# Editing a minibinder against an anti-sigma factor antagonist

Our target was a bacterial anti-sigma factor antagonist.

Target sequence: MHTRVNDNSTVGRVTKRRTATVGVEFEKVNRENVSVLKVTGNLDTSTAKLLKKALLDLVKEEHYNIVVDMRKVVQINYMGVGTLLERLRQVRKLSGDLKLAGLNQITRKALSMVGASKVFETYDSEEAAIASFTSREEHTKAVAGPLG

The site was largely helical, with Tyr78 and Met79 lying among charged residues such as Lys49, Lys52, Glu86 and Arg89.

Our starting binder, 83 residues long: SDEEDIKLFYEIGKKIKKLDEYPQNKEGEKLKEEEIKELLNELEEKAPEIKNKKLVKFLANELFIRTDDDELSDSLAKIIEAQ

Backbone model:
């Protein structure tokens, strides 16, 4: 069973899908040109495979602007960090980006230990990360011309 | 020896980095997956000769993060856990 949640958009791509396995849950929500992957629980070896699959499915569906909401992530191992890094590399080649929201002290340390802390754009909230895709578009237009 | 371990690590690692050169389209992804399978076979064949098992773990993870194939993912995860 899944729950569909619509936001205000007629694009109504608020698709809520839950993957329930031991120690982790994923929820996908689409907001205009941004896909949000909400992660709850532990990212260990078995659940890192599920994270990889969820992200690859987004790319297959041609969703290249991704926010991974990590507010409810308890911990993440180096396979999970590697998965995030590889998907970032992939979507950037497709003119997108993968941004992280809601890092805590544990997950921030995990990124730092593998040298990944400077690679991602990180935000305190899902909403700020989503907004950054619009702000980047507006910044690019302003730089390209006086009419911005 | 340590030198042989490092030589094998860089040889396989170089091939893994070349996976990033495949076009990000359906045909390129297919060719990339075929090469990942060959690299997994090479890693499995040469891993017993590599004394520093952290290098095997690293190479297996570099393949793991790049493959979309479920069977390859499971095989690579087992190698990573075994190290």
């Amino acid at each position: 069973m899944h729950t569909r949640v619509n936001d205000n958009s007629t694009v109504g791509r608020v698709t809520k899908r839950r993957t329930a396995t031991v120690g982790v849950e994923f929820e996908k929500v689409n907001r205009e040109n941004v896909s949000v992957l909400k992660v709850t629980g532990n990212l260990d070896t078995s659940t890192a495979k599920l994270l990889k699959k969820a992200l690859l499915d987004l790319v297959k569906e041609e969703h290249y602007n991704i926010v991974v909401d990590m507010r409810k992530v308890v911990q993440i191992n180096y396979m999970g960090v590697g998965t995030l890094l590889e998907r970032l590399r992939q979507v950037r080649k497709l003119s997108g980006d993968l941004k992280l929201a809601g890092l805590n002290q544990i997950t921030r340390k995990a990124l730092s230990m593998v040298g990944a802390s400077k690679v991602f754009e990180t935000y305190d909230s899902e909403e700020a990360a989503i907004a950054s895709f619009t702000s980047r578009e507006e910044h690019t237009k302003a730089v390209a011309g006086p009419l911005g | 020896s340590d030198e042989e371990d490092i030589k094998l690590f860089y040889e396989i690692g170089k091939k893994i980095k070349k996976l990033d050169e495949y076009p990000q389209n359906k045909e390129g992804e297919k060719l990339k997956e075929e090469e990942i399978k060959e690299l997994l076979n090479e890693l499995e064949e040469k891993a017993p000769e590599i004394k520093n098992k952290k290098l095997v773990k690293f190479l297996a993870n570099e393949l793991f993060i790049r493959t979309d194939d479920d069977e390859l993912s499971d095989s690579l995860a087992k190698i990573i856990e075994a190290q």

Every structure and binding outcome here was predicted by computer, not measured. Each step edited the best design so far, the reference, and was compared with it.

## Step 1: p.Asp20Thr and p.Lys57His

We began with two binder residues. Asp20, in helix 1, formed a salt bridge with target Arg89 and a backbone hydrogen bond with Lys93, while Lys57, in helix 3, leaned on target Tyr78 and hydrogen-bonded to it.

The modelled interface deteriorated. Thr20 only grazed Lys93, His57 held no lasting contact, and the binder's salt bridges to target Lys53 vanished. Lost charge pairing may have mattered, but neither edit could be blamed alone.

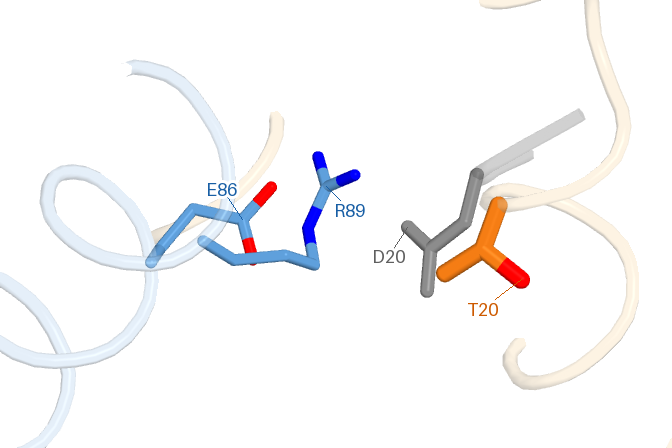
p.Asp20Thr near target Glu86 and Arg89, with the old side chain gray, the new one orange and target residues blue. Each close-up shows one of several predicted models, with close polar atoms joined by dashes; the text goes by what most predictions agree on, which may be fewer bonds.

## Step 2: p.Asn61Phe

Binder Asn61, in helix 3, rested against target Tyr78 and Met79.

This variant ranked lower. Phenylalanine kept both partners and reached Gly82, but binder Ile65 lost its contact with target Thr83 and its backbone hydrogen bond to Arg87. The ring probably disturbed how the helix sat.

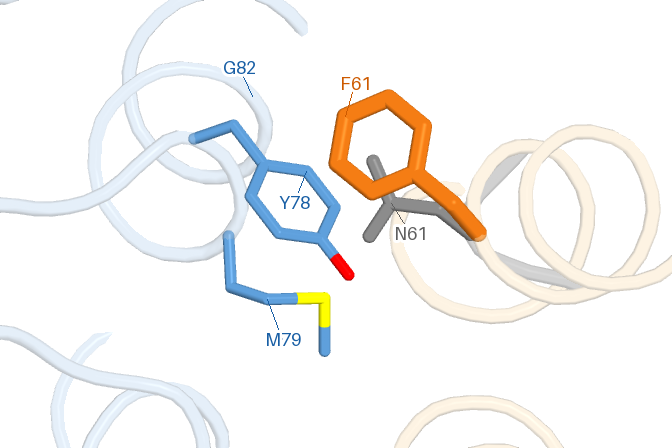
p.Asn61Phe with target Tyr78, Met79 and Gly82.

## Step 3: p.Gln24Pro

Gln24, in a binder loop, lay against target Leu94.

The ranking was essentially unchanged. Proline gave up that contact, and binder Asp68 lost its salt bridge to target Lys53, suggesting that neither was essential.

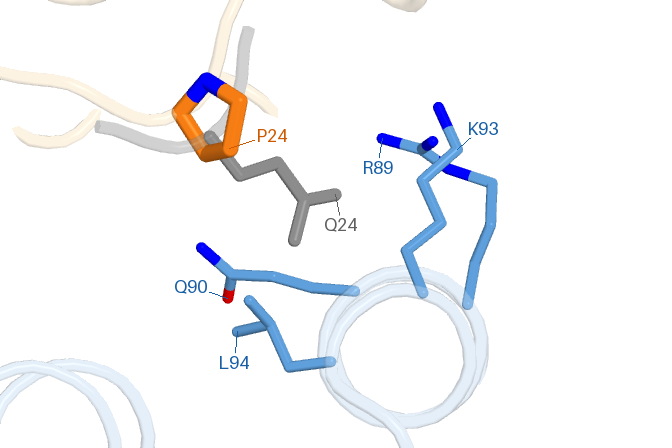
p.Gln24Pro beside target Arg89, Gln90, Lys93 and Leu94.

## Step 4: p.Glu29Gln

Binder Glu29, in helix 2, had no regular partner on the target.

The variant performed comparably in silico. Glutamine found no partner either, so the charge here seemed to matter little.

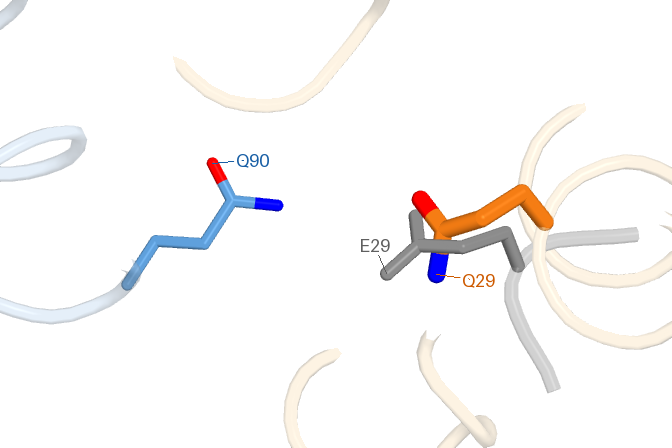
p.Glu29Gln and target Gln90.

## Step 5: p.Phe64Tyr and p.Arg66Leu

Both edits fell in binder helix 3. Phe64 nestled against target Lys49, Lys52 and Met79, with a backbone hydrogen bond to Lys52. Arg66 touched target Glu86, close to the similarly charged Arg89.

The modelled interface deteriorated sharply, and the binder could no longer be placed reliably. A hydroxyl in greasy surroundings, or the loss of a charge beside Glu86, could each have been responsible.

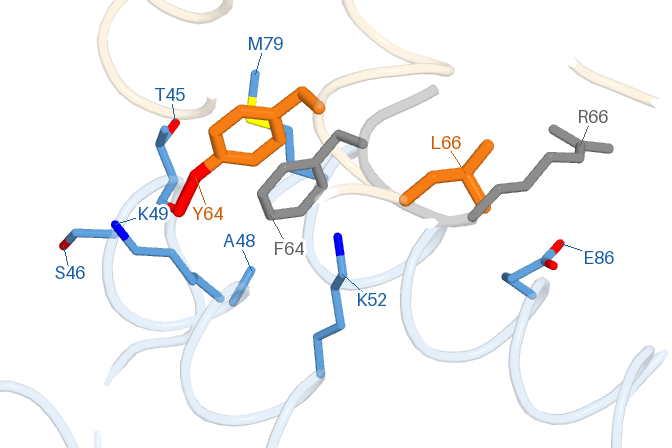
p.Phe64Tyr and p.Arg66Leu with target Thr45, Ser46, Ala48, Lys49, Lys52, Met79 and Glu86.

## Step 6: p.Asn61Tyr

We returned to binder Asn61, against target Tyr78 and Met79.

Tyrosine underperformed in silico. It kept those partners, but binder Ile65 again lost its hold on target Thr83 and Arg87, and binder Arg66 left Glu86. Aromatic bulk here apparently came at the neighbours' expense.

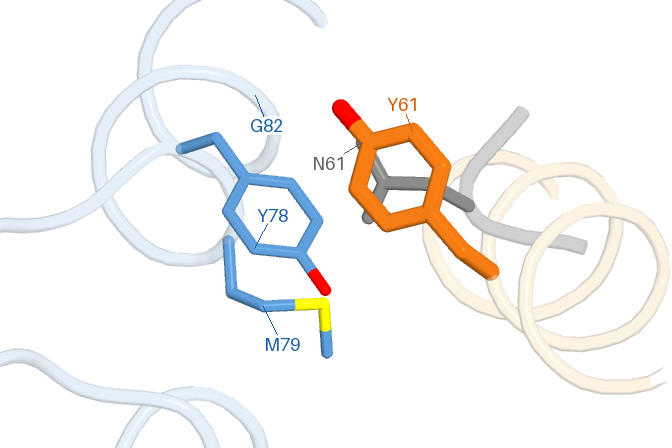
p.Asn61Tyr with target Tyr78, Met79 and Gly82.

## Step 7: p.Asn25Ala and p.Ala77Ile

Binder Asn25 sat in a loop without a consistent target contact, and Ala77, in helix 4, brushed target Thr45 and Met79.

The pair ranked higher and became the reference. Ala25 stayed unengaged, while Ile77 lightly touched Thr45, Met79 and now Lys49. Binder Lys57 loosened from target Tyr78, and Asp68 lost its bridge to Lys53. Isoleucine may have filled the nonpolar edge better, though the edits were never separated.

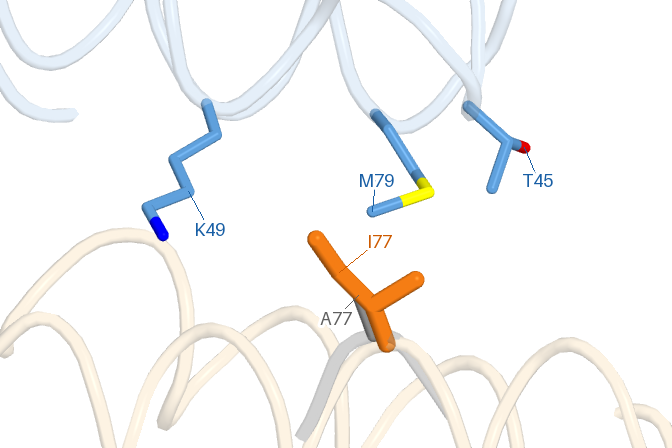
p.Ala77Ile among target Thr45, Lys49 and Met79.

## Step 8: p.Glu81Tyr

Binder Glu81, in helix 4, rested against target Thr45.

The variant ranked much lower. Tyrosine still met Thr45, so the contacts left the drop unexplained.

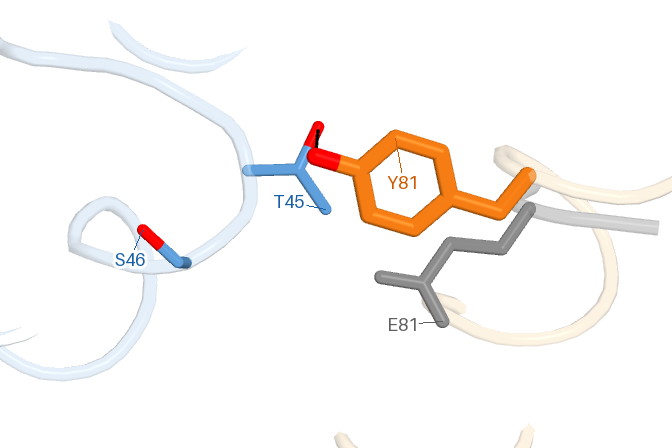
p.Glu81Tyr beside target Thr45 and Ser46.

## Step 9: p.Asp68Ala

Asp68, in a binder loop, lay against target Leu56 and formed a salt bridge with Lys60.

The modelled interface improved, and this became the reference. Alanine lost the bridge and only skimmed Leu56, so no new contact accounted for the gain. Perhaps removing a charge beside leucine was worth more than the salt bridge.

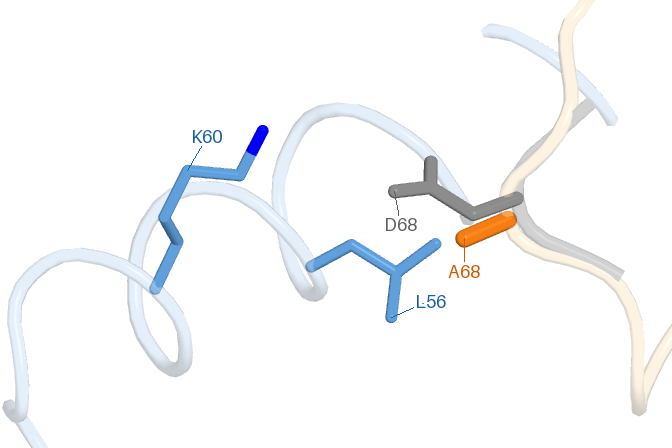
p.Asp68Ala with target Leu56 and Lys60.

## Step 10: p.Phe64Ala

By now, binder Phe64 touched target Ala48 as well as Lys49, Lys52 and Met79.

Alanine underperformed badly in silico, leaving no trustworthy placement. A methyl group presumably could not replace a ring lying against methionine and the lysines' hydrocarbon stems.

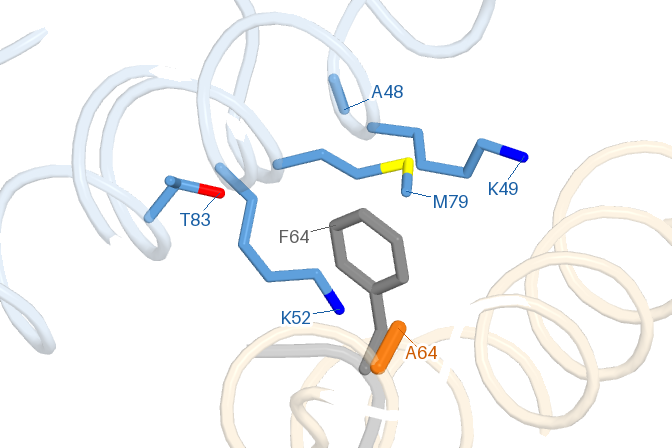
p.Phe64Ala laid onto the earlier design's pose, with target Ala48, Lys49, Lys52, Met79 and Thr83.

## Step 11: p.Gln24Trp

In this reference, the binder's loop residue Gln24 just grazed target Gln90 and Lys93.

The ranking fell steeply. Tryptophan made no stable contact, and binder Asp20 no longer nestled against target Arg89. The large ring may have unsettled that end of the interface.

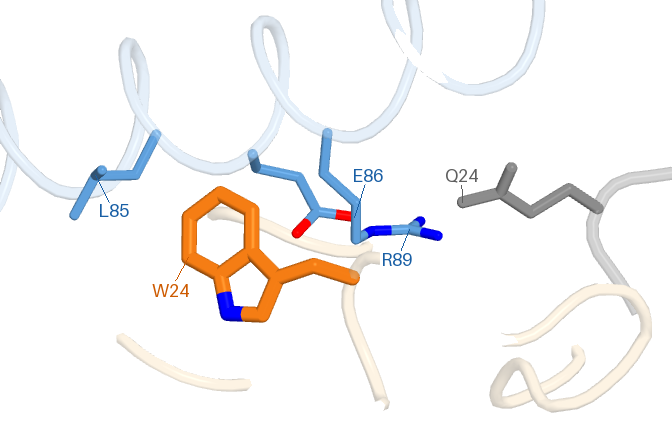
p.Gln24Trp with the old binder laid onto the new pose, near target Leu85, Glu86 and Arg89.

## Step 12: p.Lys57Ala

Binder Lys57, in helix 3, now only brushed target Tyr78.

The modelled interface held level. Alanine brushed Tyr78 too, suggesting that the long, charged side chain contributed little in this reference.

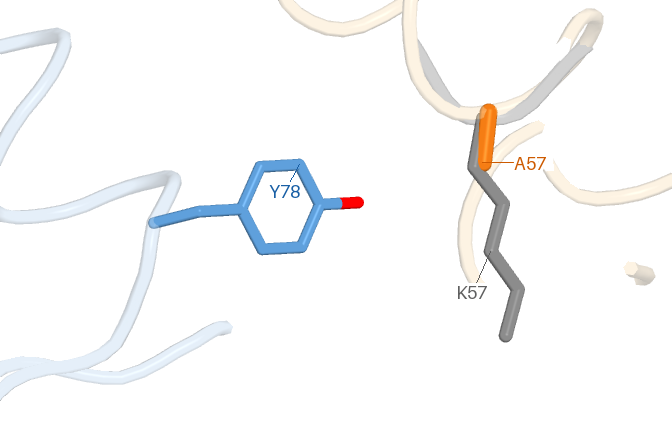
p.Lys57Ala beside target Tyr78.

## Step 13: p.Asp20Ile

Binder Asp20 lay against target Arg89 and formed a salt bridge with it, despite the nearby negative Glu86.

Isoleucine ranked far lower and had no persistent contact. Like threonine earlier, it could not pair with arginine's charge, and this lone edit pointed more directly to that pairing's value.

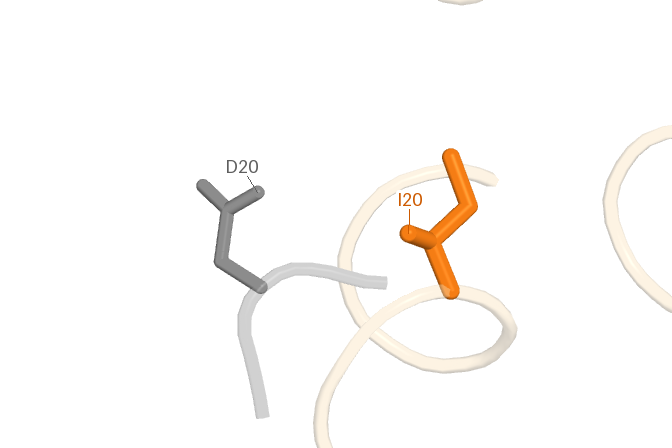
p.Asp20Ile with the old binder laid onto the new pose and no target residue close enough to draw.

## Step 14: p.Phe64Leu

Here the edit again replaced the binder ring that met target Ala48, Lys49, Lys52 and Met79.

The modelled interface deteriorated severely, with no dependable docking position. Hydrophobicity alone seemed insufficient, and the patch probably needed phenylalanine's size and flat shape.

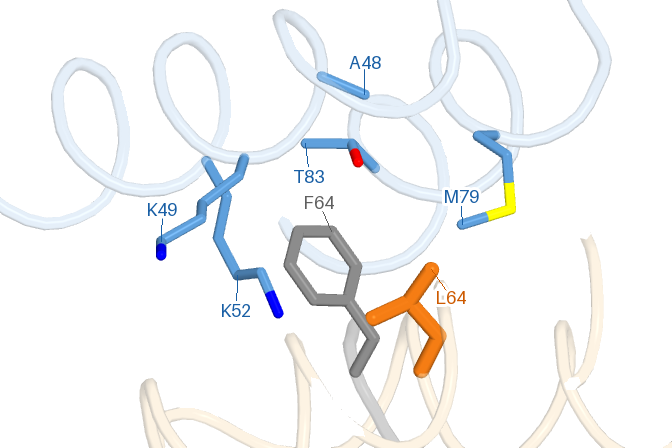
p.Phe64Leu with target Ala48, Lys49, Lys52, Met79 and Thr83.

## Step 15: p.Gln24Ile

Binder Gln24 still made only glancing contact with target Gln90 and Lys93.

Isoleucine ranked about level with the reference. It settled against Lys93 and Leu94, but extra contact at this rim apparently bought little.

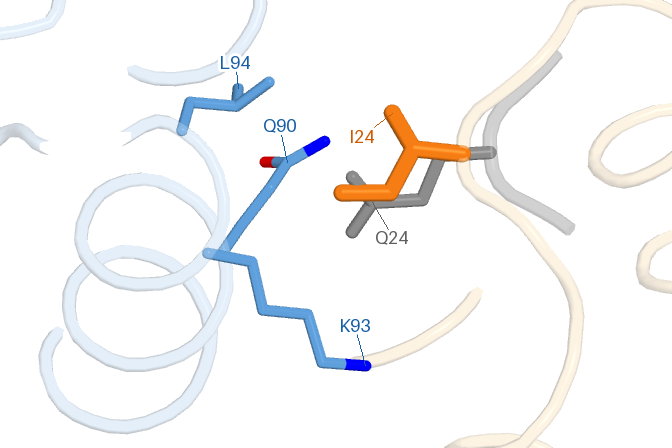
p.Gln24Ile with target Gln90, Lys93 and Leu94.

## Step 16: p.Asn61Ser

This edit shortened binder Asn61, which sat against target Tyr78 and Met79.

Serine underperformed by a wide margin in silico. It kept both partners, but the binder shifted. Its Glu62 and Ile65 gained contacts with Tyr78, while Ile65 lost Glu86 and Arg87, and Asp20 loosened from Arg89. With both smaller and larger residues ranking lower, asparagine seemed to seat the helix best.

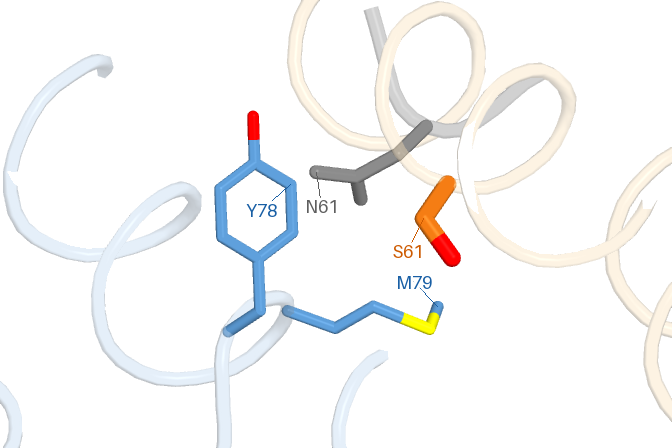
p.Asn61Ser with target Tyr78 and Met79.

## What this target wants

The best design carried p.Asn25Ala, p.Asp68Ala and p.Ala77Ile. It ranked far higher than the start, with a confidently predicted interface.

Final sequence: SDEEDIKLFYEIGKKIKKLDEYPQAKEGEKLKEEEIKELLNELEEKAPEIKNKKLVKFLANELFIRTADDELSDSLIKIIEAQ

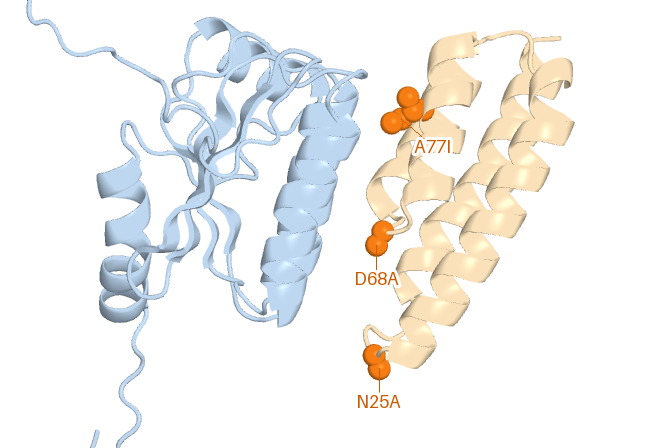
The final complex, target pale blue and binder pale orange, with side chains that differ from the start as orange spheres.

The predictions favored phenylalanine at binder position 64, against target Ala48, Lys49, Lys52 and Met79. They favored a mid-sized amide, asparagine, at 61 beside Tyr78 and Met79, a negative aspartate at 20 for Arg89, and glutamate over tyrosine at 81 beside Thr45. Small, uncharged alanine was preferred at 68, as was isoleucine at 77 together with alanine at 25.

Other binder residues supported the modelled interface but went untested. Ile65 met target Gly82, Thr83 and Glu86, Ile80 met Met79, Thr67 and Ser73 hydrogen-bonded to Lys52, and Asp74 paired with Lys49.

Binder positions 24, 29 and 57 tolerated some change. The predictions argued against tryptophan at 24, shrinking Phe64, placing a ring or serine at 61, and removing the charge at 20.